Target, an acylphosphatase from Fusobacterium: MTTFHYIISGKVQGVGYRFYVGFRLEKLGVKGLVRNLENGDVELFMQGDEEQVFIGEKYIKMGTPWSKVQNIEKEMVEMKEFSKFNIEY
Starting binder, a nanobody, numbered sequentially along the chain: QVQLQESGGGLVQPGGSLRLSCAASGFTSSTYAMGWFRQAPGKEREFVAASVAFLGITNYADSVKGRFTISTDNAKNTVYLQMNSLNSGDTAVYYCAAGIPDSLLLSSESQYKYWGQGTQVTVSS

Folding the sequences together gives this model.
Amino acid sequence: MTTFHYIISGKVQGVGYRFYVGFRLEKLGVKGLVRNLENGDVELFMQGDEEQVFIGEKYIKMGTPWSKVQNIEKEMVEMKEFSKFNIEY
Amino acid sequence: QVQLQESGGGLVQPGGSLRLSCAASGFTSSTYAMGWFRQAPGKEREFVAASVAFLGITNYADSVKGRFTISTDNAKNTVYLQMNSLNSGDTAVYYCAAGIPDSLLLSSESQYKYWGQGTQVTVSS
């Protein structure tokens, strides 16, 4: 099981990003979390197989009708297994 | 400019039905959290129903489950509340509300930035 870490920058807080993206990732069956950072970015961890990660990254890039994703930093990380996909508020 | 206009309220006998409409302008209602709230005289405003139509999400207060249905007509940018099996406890001013969905709990008033003026529903024998 592979874990990817993302930092999403742009107009991504207060625009429904965690709700929309988090709901779609949860329905996709991936595990991980999404949360707002103090600097205005969104942090996301996704655990899944290759197909799930491929589809999940489309959701991360798409965002919401109100968001503007300007940059996505991605890296593979070693991390404990998540039990579900969590949206932190 | 965002605007919400409720209609369809009125006087109805117990057991009767009404359909409320909320015409939205200035935004696409199917992508927003669209909610219905109600306030009876002397009481705090309470959640009734909500949807995020684009995501296929609906949520209902326990007191209205099975009796009320929220729906949308995207061509008219309009949200409906079908109210069946009405009883005296449903008497209230009903408000349509809209907001960017930022929380799992669509029942919270803090989700909704925009509010209509309300439409009166009165259930009396």
């Amino acid at each position: 099981m592979t874990t990817f870490h993302y930092i999403i920058s742009g107009k991504v807080q207060g625009v429904g990003y965690r709700f929309y993206v988090g709901f779609r990732l949860e329905k996709l069956g991936v595990k991980g979390l999404v949360r707002n950072l103090e600097n205005g970015d969104v942090e996301l961890f996704m655990q899944g197989d290759e197909e799930q990660v491929f589809i999940g990254e489309k959701y991360i890039k798409m965002g919401t009708p109100w968001s503007k994703v300007q940059n996505i930093e991605k890296e593979m990380v070693e991390m404990k297994e998540f039990s579900k996909f969590n949206i932190e508020y | 400019q965002v605007q919400l206009q409720e209609s369809g309220g009125g006087l109805v006998q117990p057991g009767g039905s009404l359909r409320l409409s909320c015409a939205a302008s200035g935004f696409t209602s199917s992508t927003y959290a669209m909610g219905w709230f109600r306030q009876a005289p002397g009481k705090e405003r309470e959640f009734v129903a909500a949807s995020v139509a684009f995501l296929g999400i609906t949520n209902y207060a326990d007191s209205v489950k099975g009796r009320f249905t929220i729906s949308t007509d995207n061509a008219k940018n309009t949200v409906y509340l079908q109210m069946n099996s009405l009883n005296s406890g449903d008497t209230a001013v009903y408000y349509c509300a809209a907001g960017i969905p930022d929380s799992l709990l669509l029942s919270s008033e803090s989700q909704y930035k925009y509010w209509g003026q309300g439409t009166q529903v009165t259930v009396s024998s």

Every shift in binding described below, like every structure, is a computed prediction and not a laboratory measurement.

## Candidate 1: Y32→I

Problem: Y32 sits in CDR1 of the binder. The substitution swaps an aromatic side chain with a hydroxyl for a purely aliphatic one. Does Y32→I gain or lose predicted affinity for the target compared with the baseline, here the starting design?

Solution: It loses affinity, and the predicted loss is large. In the baseline, Y32 packs against the target's W66 and also hydrogen-bonds to it. With isoleucine, the model no longer settles on a reliable placement for the binder, so there are no new contacts to read. A likely reason is that isoleucine offers neither an aromatic ring nor a polar group to W66. The starting design remains the baseline.

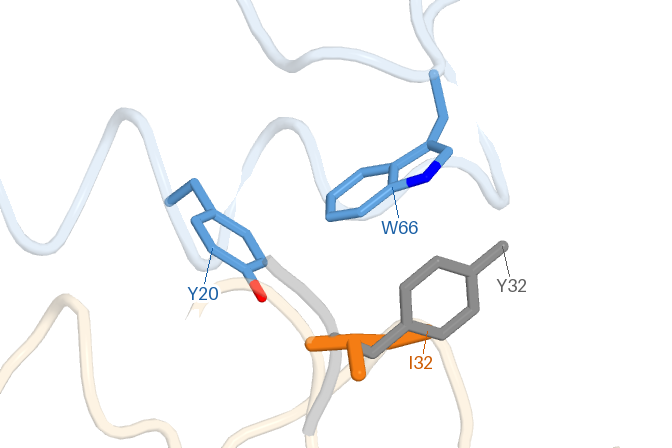
Close-up of Y32→I, with the old side chain in gray, the new one in orange and the target's Y20 and W66 in blue. The close-ups each come from a single predicted structure, whose polar contacts are dashed; some don't hold up in repeat predictions, and the text doesn't count them.

## Candidate 2: L55→M/I57→A/S103→T

Problem: Two substitutions fall in CDR2 (L55→M and I57→A) and one in CDR3 (S103→T). What do they do together to the predicted strength of the complex?

Solution: They weaken it greatly, according to the prediction. In the baseline, L55 lies against the target's F19, Y20 and F23, and I57 against F19 and F23, while S103 makes only marginal contact with F19 and Y89. The variant has no dependable predicted pose, so its own contacts are unknown. Alanine is much smaller than isoleucine and may fill the space beside F19 and F23 poorly, but the three changes came together and the blame cannot be divided. The baseline does not change.

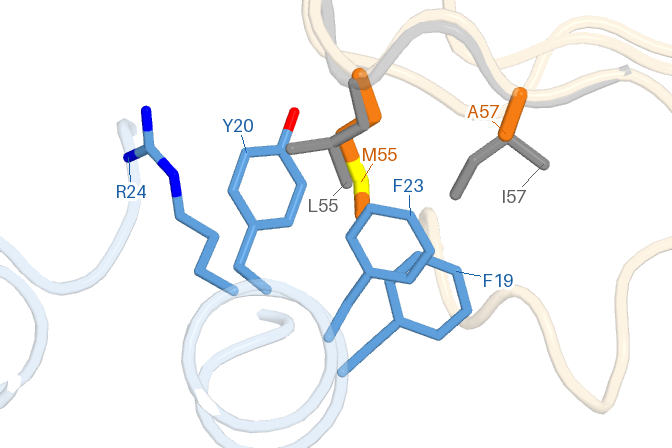
Close-up of L55→M and I57→A, the variant laid onto the earlier design's pose, with the target's F19, Y20, F23 and R24.

## Candidate 3: T31→V

Problem: T31 is the CDR1 neighbor of Y32. Valine is close to threonine in size but lacks its hydroxyl. Up, down, or flat: predicted binding after T31→V?

Solution: Flat. The backbone of residue 31 hydrogen-bonds to the target's Y20 before and after, and both side chains rest against P65 and W66. Since the hydrogen bond comes from the backbone, it does not depend on the threonine hydroxyl, which probably explains why losing that group costs so little. With no predicted gain, T31 stays in the baseline.

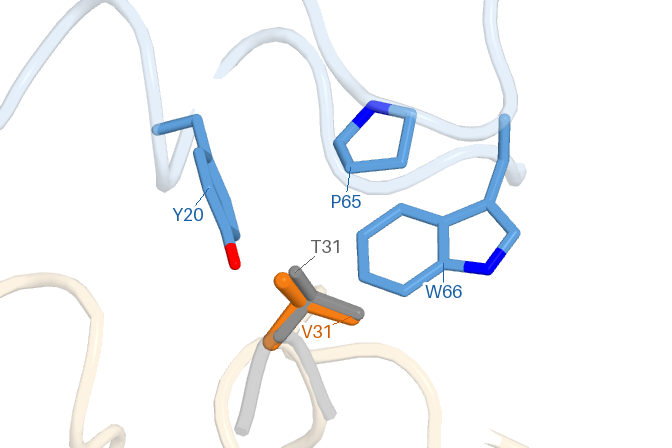
Close-up of T31→V with the target's Y20, P65 and W66.

## Candidate 4: Y32→V/F54→L/L55→R

Problem: One aromatic residue in CDR1 and one in CDR2 become aliphatic, and a CDR2 leucine becomes a positively charged arginine. Relative to the baseline, would this trio be expected to raise or lower binding to the target?

Solution: Lower it, most likely, and by a wide margin. The baseline has Y32 on W66, F54 on Y20, and L55 on F19, Y20 and F23. None of the replacements can be given trustworthy contacts, because the predicted pose is lost. Putting a positive charge where L55 meets three aromatic residues, close to the target's own R24, is a plausible source of trouble. Still, the trio was tested as one, so no single change can be held responsible. The starting design is still the baseline.

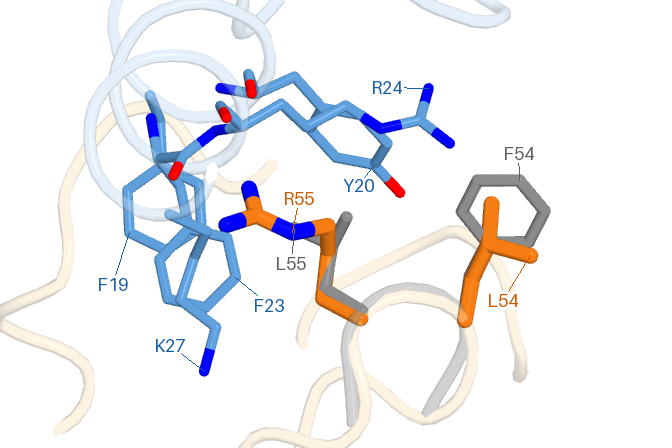
Close-up of L55→R and F54→L, the variant laid onto the earlier design's pose, with the target's F19, Y20, F23, R24 and K27.

## Candidate 5: F54→V

Problem: Here position 54 in CDR2 changes alone, from a large aromatic side chain to a small aliphatic one. Does F54→V gain or lose predicted affinity compared with the baseline?

Solution: It gains affinity in the prediction. F54 packs against the target's Y20, and V54 does the same. The position evidently tolerates a smaller side chain so long as it stays hydrophobic, but the listed contacts do not show why valine should be better. The baseline now carries V54.

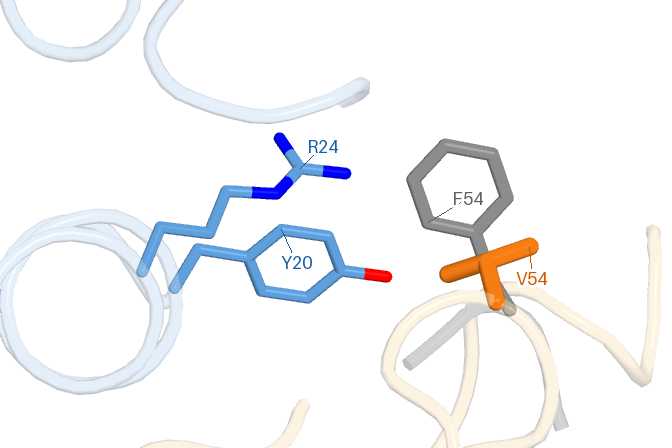
Close-up of F54→V with the target's Y20 and R24.

## Candidate 6: L55→S

Problem: L55, next door in CDR2, is replaced by a small polar serine. What does this do to the predicted strength of the complex?

Solution: It weakens it severely, as modelled. In the current baseline L55 touches F19, Y20, F23 and R24 along the target's helix. With serine, the model cannot place the binder with any assurance. Serine is probably too short and too polar to replace leucine's hydrophobic contact with those aromatic rings. L55 stays.

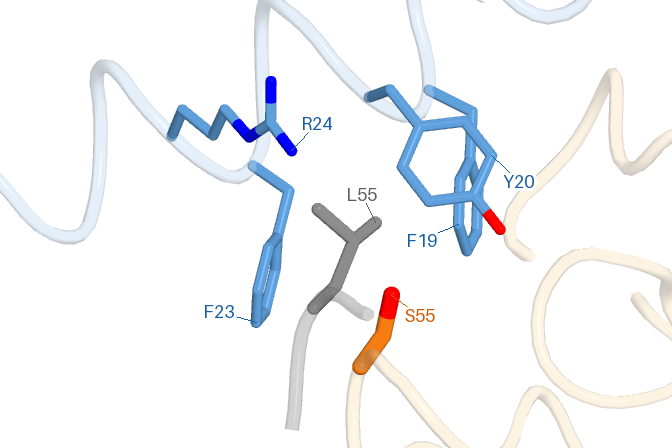
Close-up of L55→S with the target's F19, Y20, F23 and R24.

## Candidate 7: P101→S

Problem: P101 lies in CDR3. Serine is small too, but polar. Up, down, or flat: predicted binding after P101→S?

Solution: Down, and far down. P101 sits against F19, Y20 and W66 of the target, so a single residue meets three aromatic ones. After the substitution no convincing pose is predicted. The likeliest cause is the loss of a nonpolar surface among those rings. The baseline keeps P101.

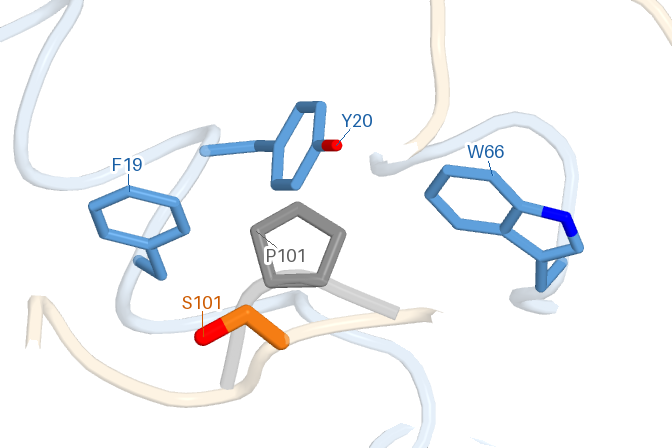
Close-up of P101→S with the target's F19, Y20 and W66.

## Candidate 8: L55→R/S103→Y/L104→K

Problem: CDR2 receives an arginine at 55, while CDR3 receives a tyrosine at 103 and a lysine at 104. Relative to the baseline, would the set be expected to raise or lower binding?

Solution: Lower it, most likely, and steeply. L55 covers F19, Y20, F23 and R24, L104 packs on Y89, and S103 only grazes F19 and Y89. The variant's arrangement is too uncertain to interpret. Two hydrophobic contacts give way to positive charges, one of them beside the target's R24, which may well be costly, though the set does not reveal each member's share. The baseline is unchanged.

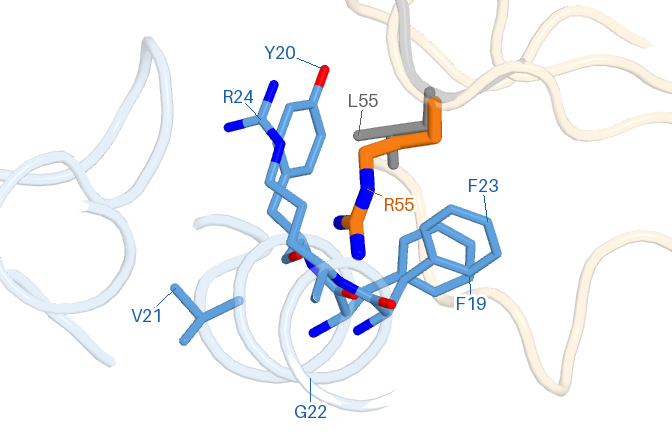
Close-up of L55→R, the variant laid onto the earlier design's pose, with the target's F19, Y20, V21, G22, F23 and R24.

## Candidate 9: I57→Y/I100→F/S103→R

Problem: Two isoleucines, one in CDR2 and one in CDR3, become aromatic, and S103 becomes arginine. Does the variant gain or lose predicted affinity compared with the baseline?

Solution: It loses a great deal of affinity in the prediction, even though many contacts survive. Y57 still packs on F19 and F23, and R103 still only skims F19 and Y89. F100, however, keeps W66 but gives up the V15 contact that I100 had, and D102 no longer packs on G14. V52 gains contact with Y20, and the backbone of L104 gains a hydrogen bond to Y89, yet neither rescues the result. The larger ring at 100 may fit less well near V15, but the joint test cannot confirm it. The baseline stands.

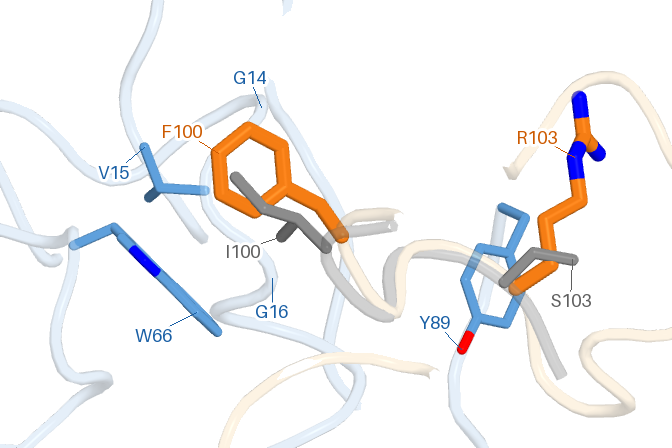
Close-up of I100→F and S103→R with the target's G14, V15, G16, W66 and Y89.

## Candidate 10: T31→Y

Problem: Position 31 in CDR1 returns, this time with a bulky aromatic side chain. What does T31→Y do to the predicted strength of the complex?

Solution: Nothing notable. The backbone hydrogen bond to Y20 persists, as does the packing on P65 and W66. As with valine, the contacts are the same as threonine's, which suggests that this spot accepts neutral side chains of quite different sizes. T31 is retained.

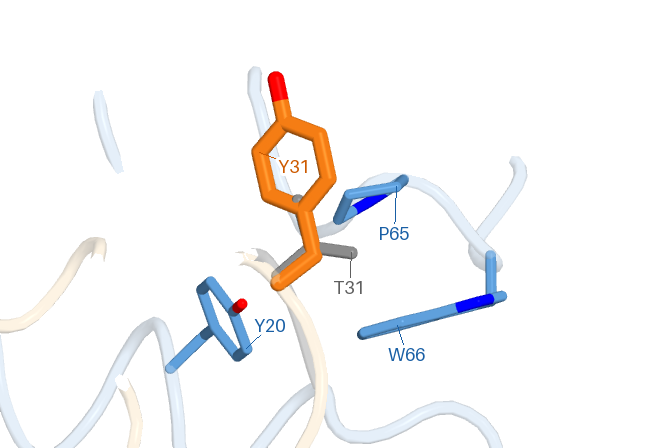
Close-up of T31→Y with the target's Y20, P65 and W66.

## Candidate 11: L104→P

Problem: L104 in CDR3 becomes proline, which is more compact but still nonpolar. Up, down, or flat: predicted binding after L104→P?

Solution: Up. Both the leucine and the proline pack on the target's Y89. A nonpolar side chain is thus kept against an aromatic one, but the unchanged contact does not account for the improvement. The baseline now carries V54 and P104.

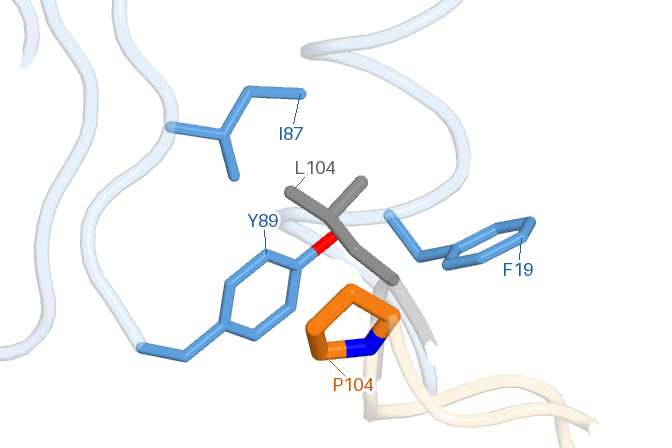
Close-up of L104→P with the target's F19, I87 and Y89.

## Candidate 12: L55→I

Problem: Leucine and isoleucine have the same atoms but branch at different points. Relative to the baseline, would L55→I be expected to raise or lower binding?

Solution: Lower it, most likely, and sharply. I55 still reaches F19, Y20 and F23 but loses R24, and elsewhere L106 lets go of F19. The binder's D102 gains a salt bridge with the target's R18, which evidently does not compensate. The side chain's shape seems to matter here as well as its hydrophobicity. L55 remains in the baseline.

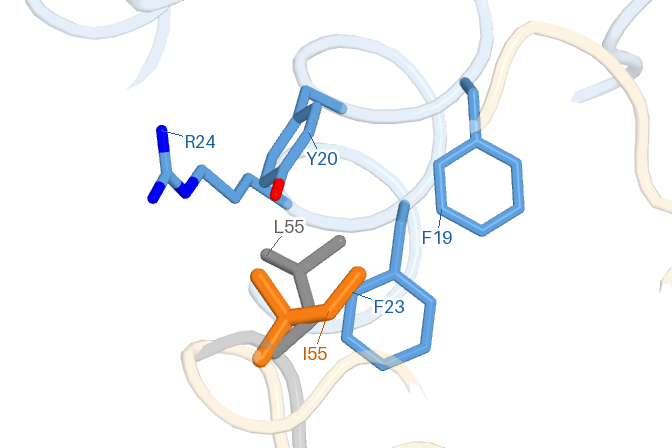
Close-up of L55→I with the target's F19, Y20, F23 and R24.

## Candidate 13: Y32→H

Problem: Histidine keeps a ring at position 32 in CDR1, but a smaller and more polar one. Does Y32→H gain or lose predicted affinity compared with the baseline?

Solution: It loses affinity, by prediction. Both Y32 and H32 pack on W66, but V52 and L106 each lose their contact with F19. Histidine's smaller ring may be a poorer partner for W66, though how that would disturb the other two residues is not clear from the contacts. Y32 is kept.

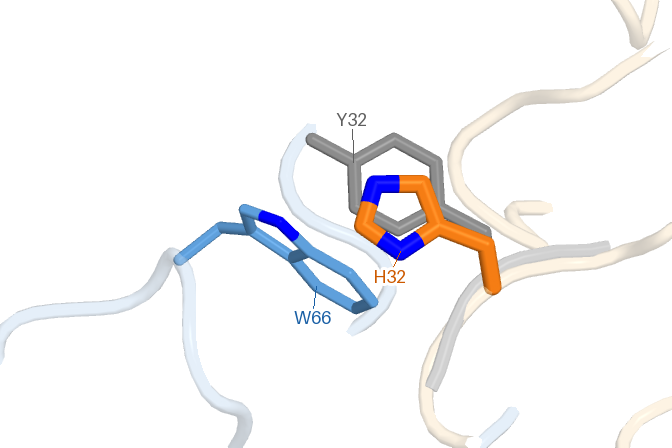
Close-up of Y32→H with the target's W66.

## Candidate 14: I57→T

Problem: I57 in CDR2 becomes threonine, which is smaller and partly polar. What does this single substitution do to the predicted strength of the complex?

Solution: It weakens it, the model suggests. I57 packs on both F19 and F23, whereas T57 reaches only F23. Less hydrophobic surface against the two phenylalanines is a reasonable explanation. The baseline keeps I57.

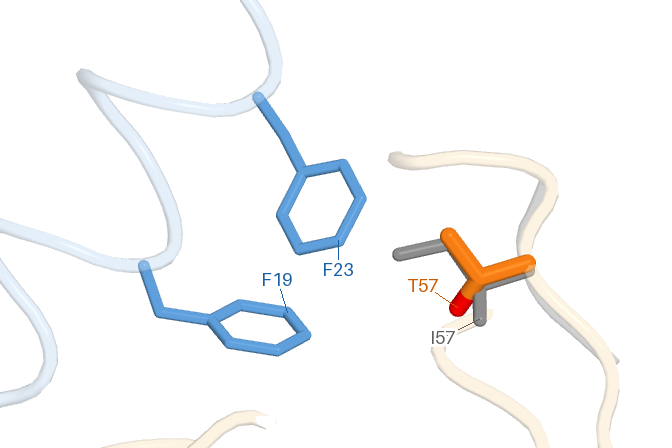
Close-up of I57→T with the target's F19 and F23.

## Candidate 15: T31→R

Problem: Position 31 now receives a long, positively charged side chain. Up, down, or flat: predicted binding after T31→R?

Solution: Down. Residue 31 itself keeps its backbone hydrogen bond to Y20 and its packing on P65 and W66, but V52 and L106 lose F19. Valine and tyrosine were both neutral in charge and in predicted effect, so arginine's charge is the likelier problem, especially as it finds no acidic partner on the target. T31 stays.

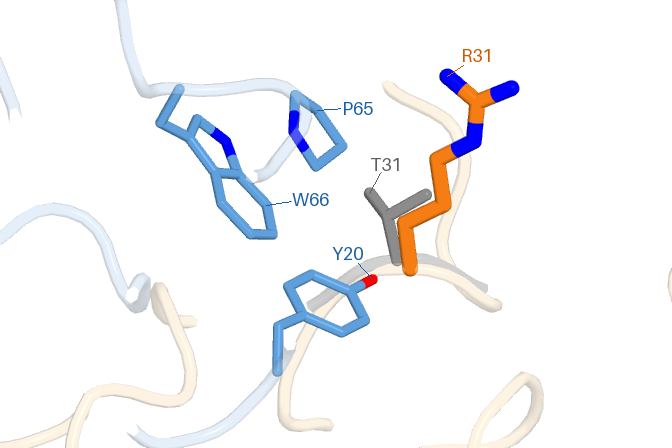
Close-up of T31→R with the target's Y20, P65 and W66.

## Candidate 16: T28→P/I57→T/L106→G

Problem: I57→T comes back with two companions, T28→P in CDR1 and L106→G in CDR3. Relative to the baseline, would the trio be expected to raise or lower binding?

Solution: Raise it, most likely. This time T57 packs on both F19 and F23, as I57 did. Position 28 has no lasting target contact before or after, and G106 gives up L106's contact with F19. In exchange, L105 now packs on F19 and D102 forms a salt bridge with R18. I57→T alone was predicted to weaken binding, so the gain depends on its companions, but which of them matters is not resolved. The baseline now carries P28, V54, T57, P104 and G106.

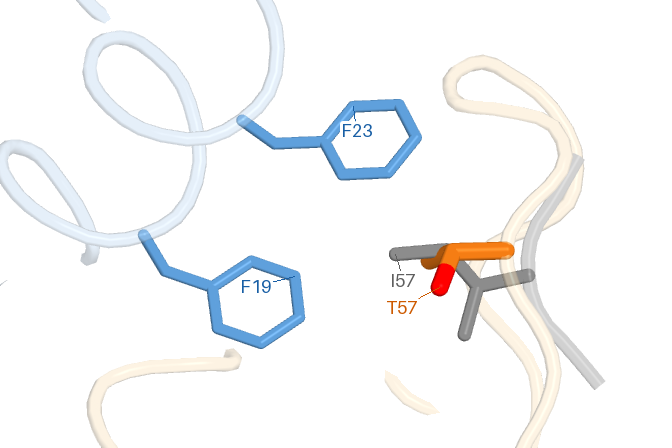
Close-up of I57→T, within the three-substitution candidate, with the target's F19 and F23.

## Candidate 17: S103→Q

Problem: S103 in CDR3 becomes glutamine, longer but still polar and uncharged. Does S103→Q gain or lose predicted affinity compared with the baseline?

Solution: It loses affinity, on the model's estimate. Serine and glutamine alike make only glancing contact with F19 and Y89, so the contacts offer no explanation. The extra length simply brings no visible new interaction. S103 is kept.

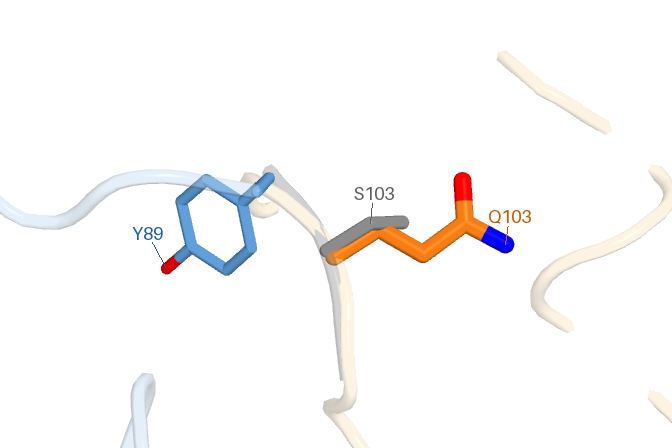
Close-up of S103→Q with the target's Y89.

## What this target wants from a binder

The best design overall is the one from candidate 16, predicted to bind far better than the starting design: QVQLQESGGGLVQPGGSLRLSCAASGFPSSTYAMGWFRQAPGKEREFVAASVAVLGTTNYADSVKGRFTISTDNAKNTVYLQMNSLNSGDTAVYYCAAGIPDSPLGSSESQYKYWGQGTQVTVSS

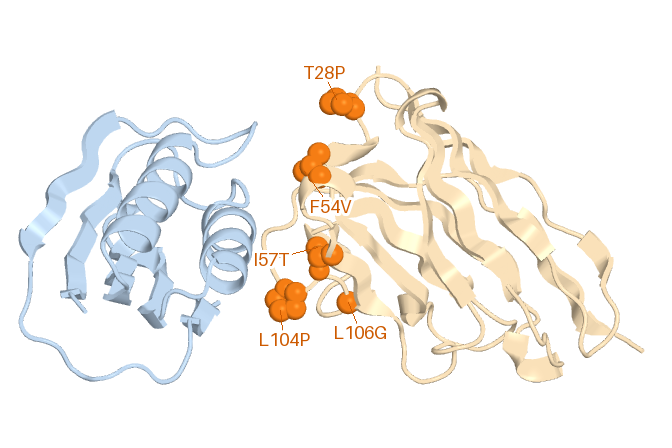
The whole final complex, with the target in pale blue, the binder in pale orange, and the side chains that differ from the start as orange spheres.

The predictions favor a binder that lays nonpolar side chains over the target's F19, Y20 and F23 and adds an aromatic partner for W66. Position 55 is the strictest: leucine is favored, and serine or even isoleucine alone costs a great deal. Position 32 favors tyrosine, with histidine a weaker substitute and isoleucine much worse. Proline at 101 also appears important, given the large predicted loss with serine.

Other positions leave more room. Valine at 54 and proline at 104 are each favored over the original residue. Position 31 accepts threonine, valine or tyrosine, but not arginine's charge. At 57, threonine is unfavorable alone yet acceptable alongside P28 and G106, so its value depends on context. D102 is worth keeping for its hydrogen bond to the backbone of G16 and its possible salt bridge with R18, although that bridge did not save L55→I.

What the predictions advise against is polar or charged replacement of the residues that cover the aromatic patch. The case against arginine at 55 and lysine at 104 is less certain, since those were tried only in combination. Enlarging S103 is also disfavored: glutamine lowers predicted binding by itself, and the other replacements there appeared only in groups that failed to improve it.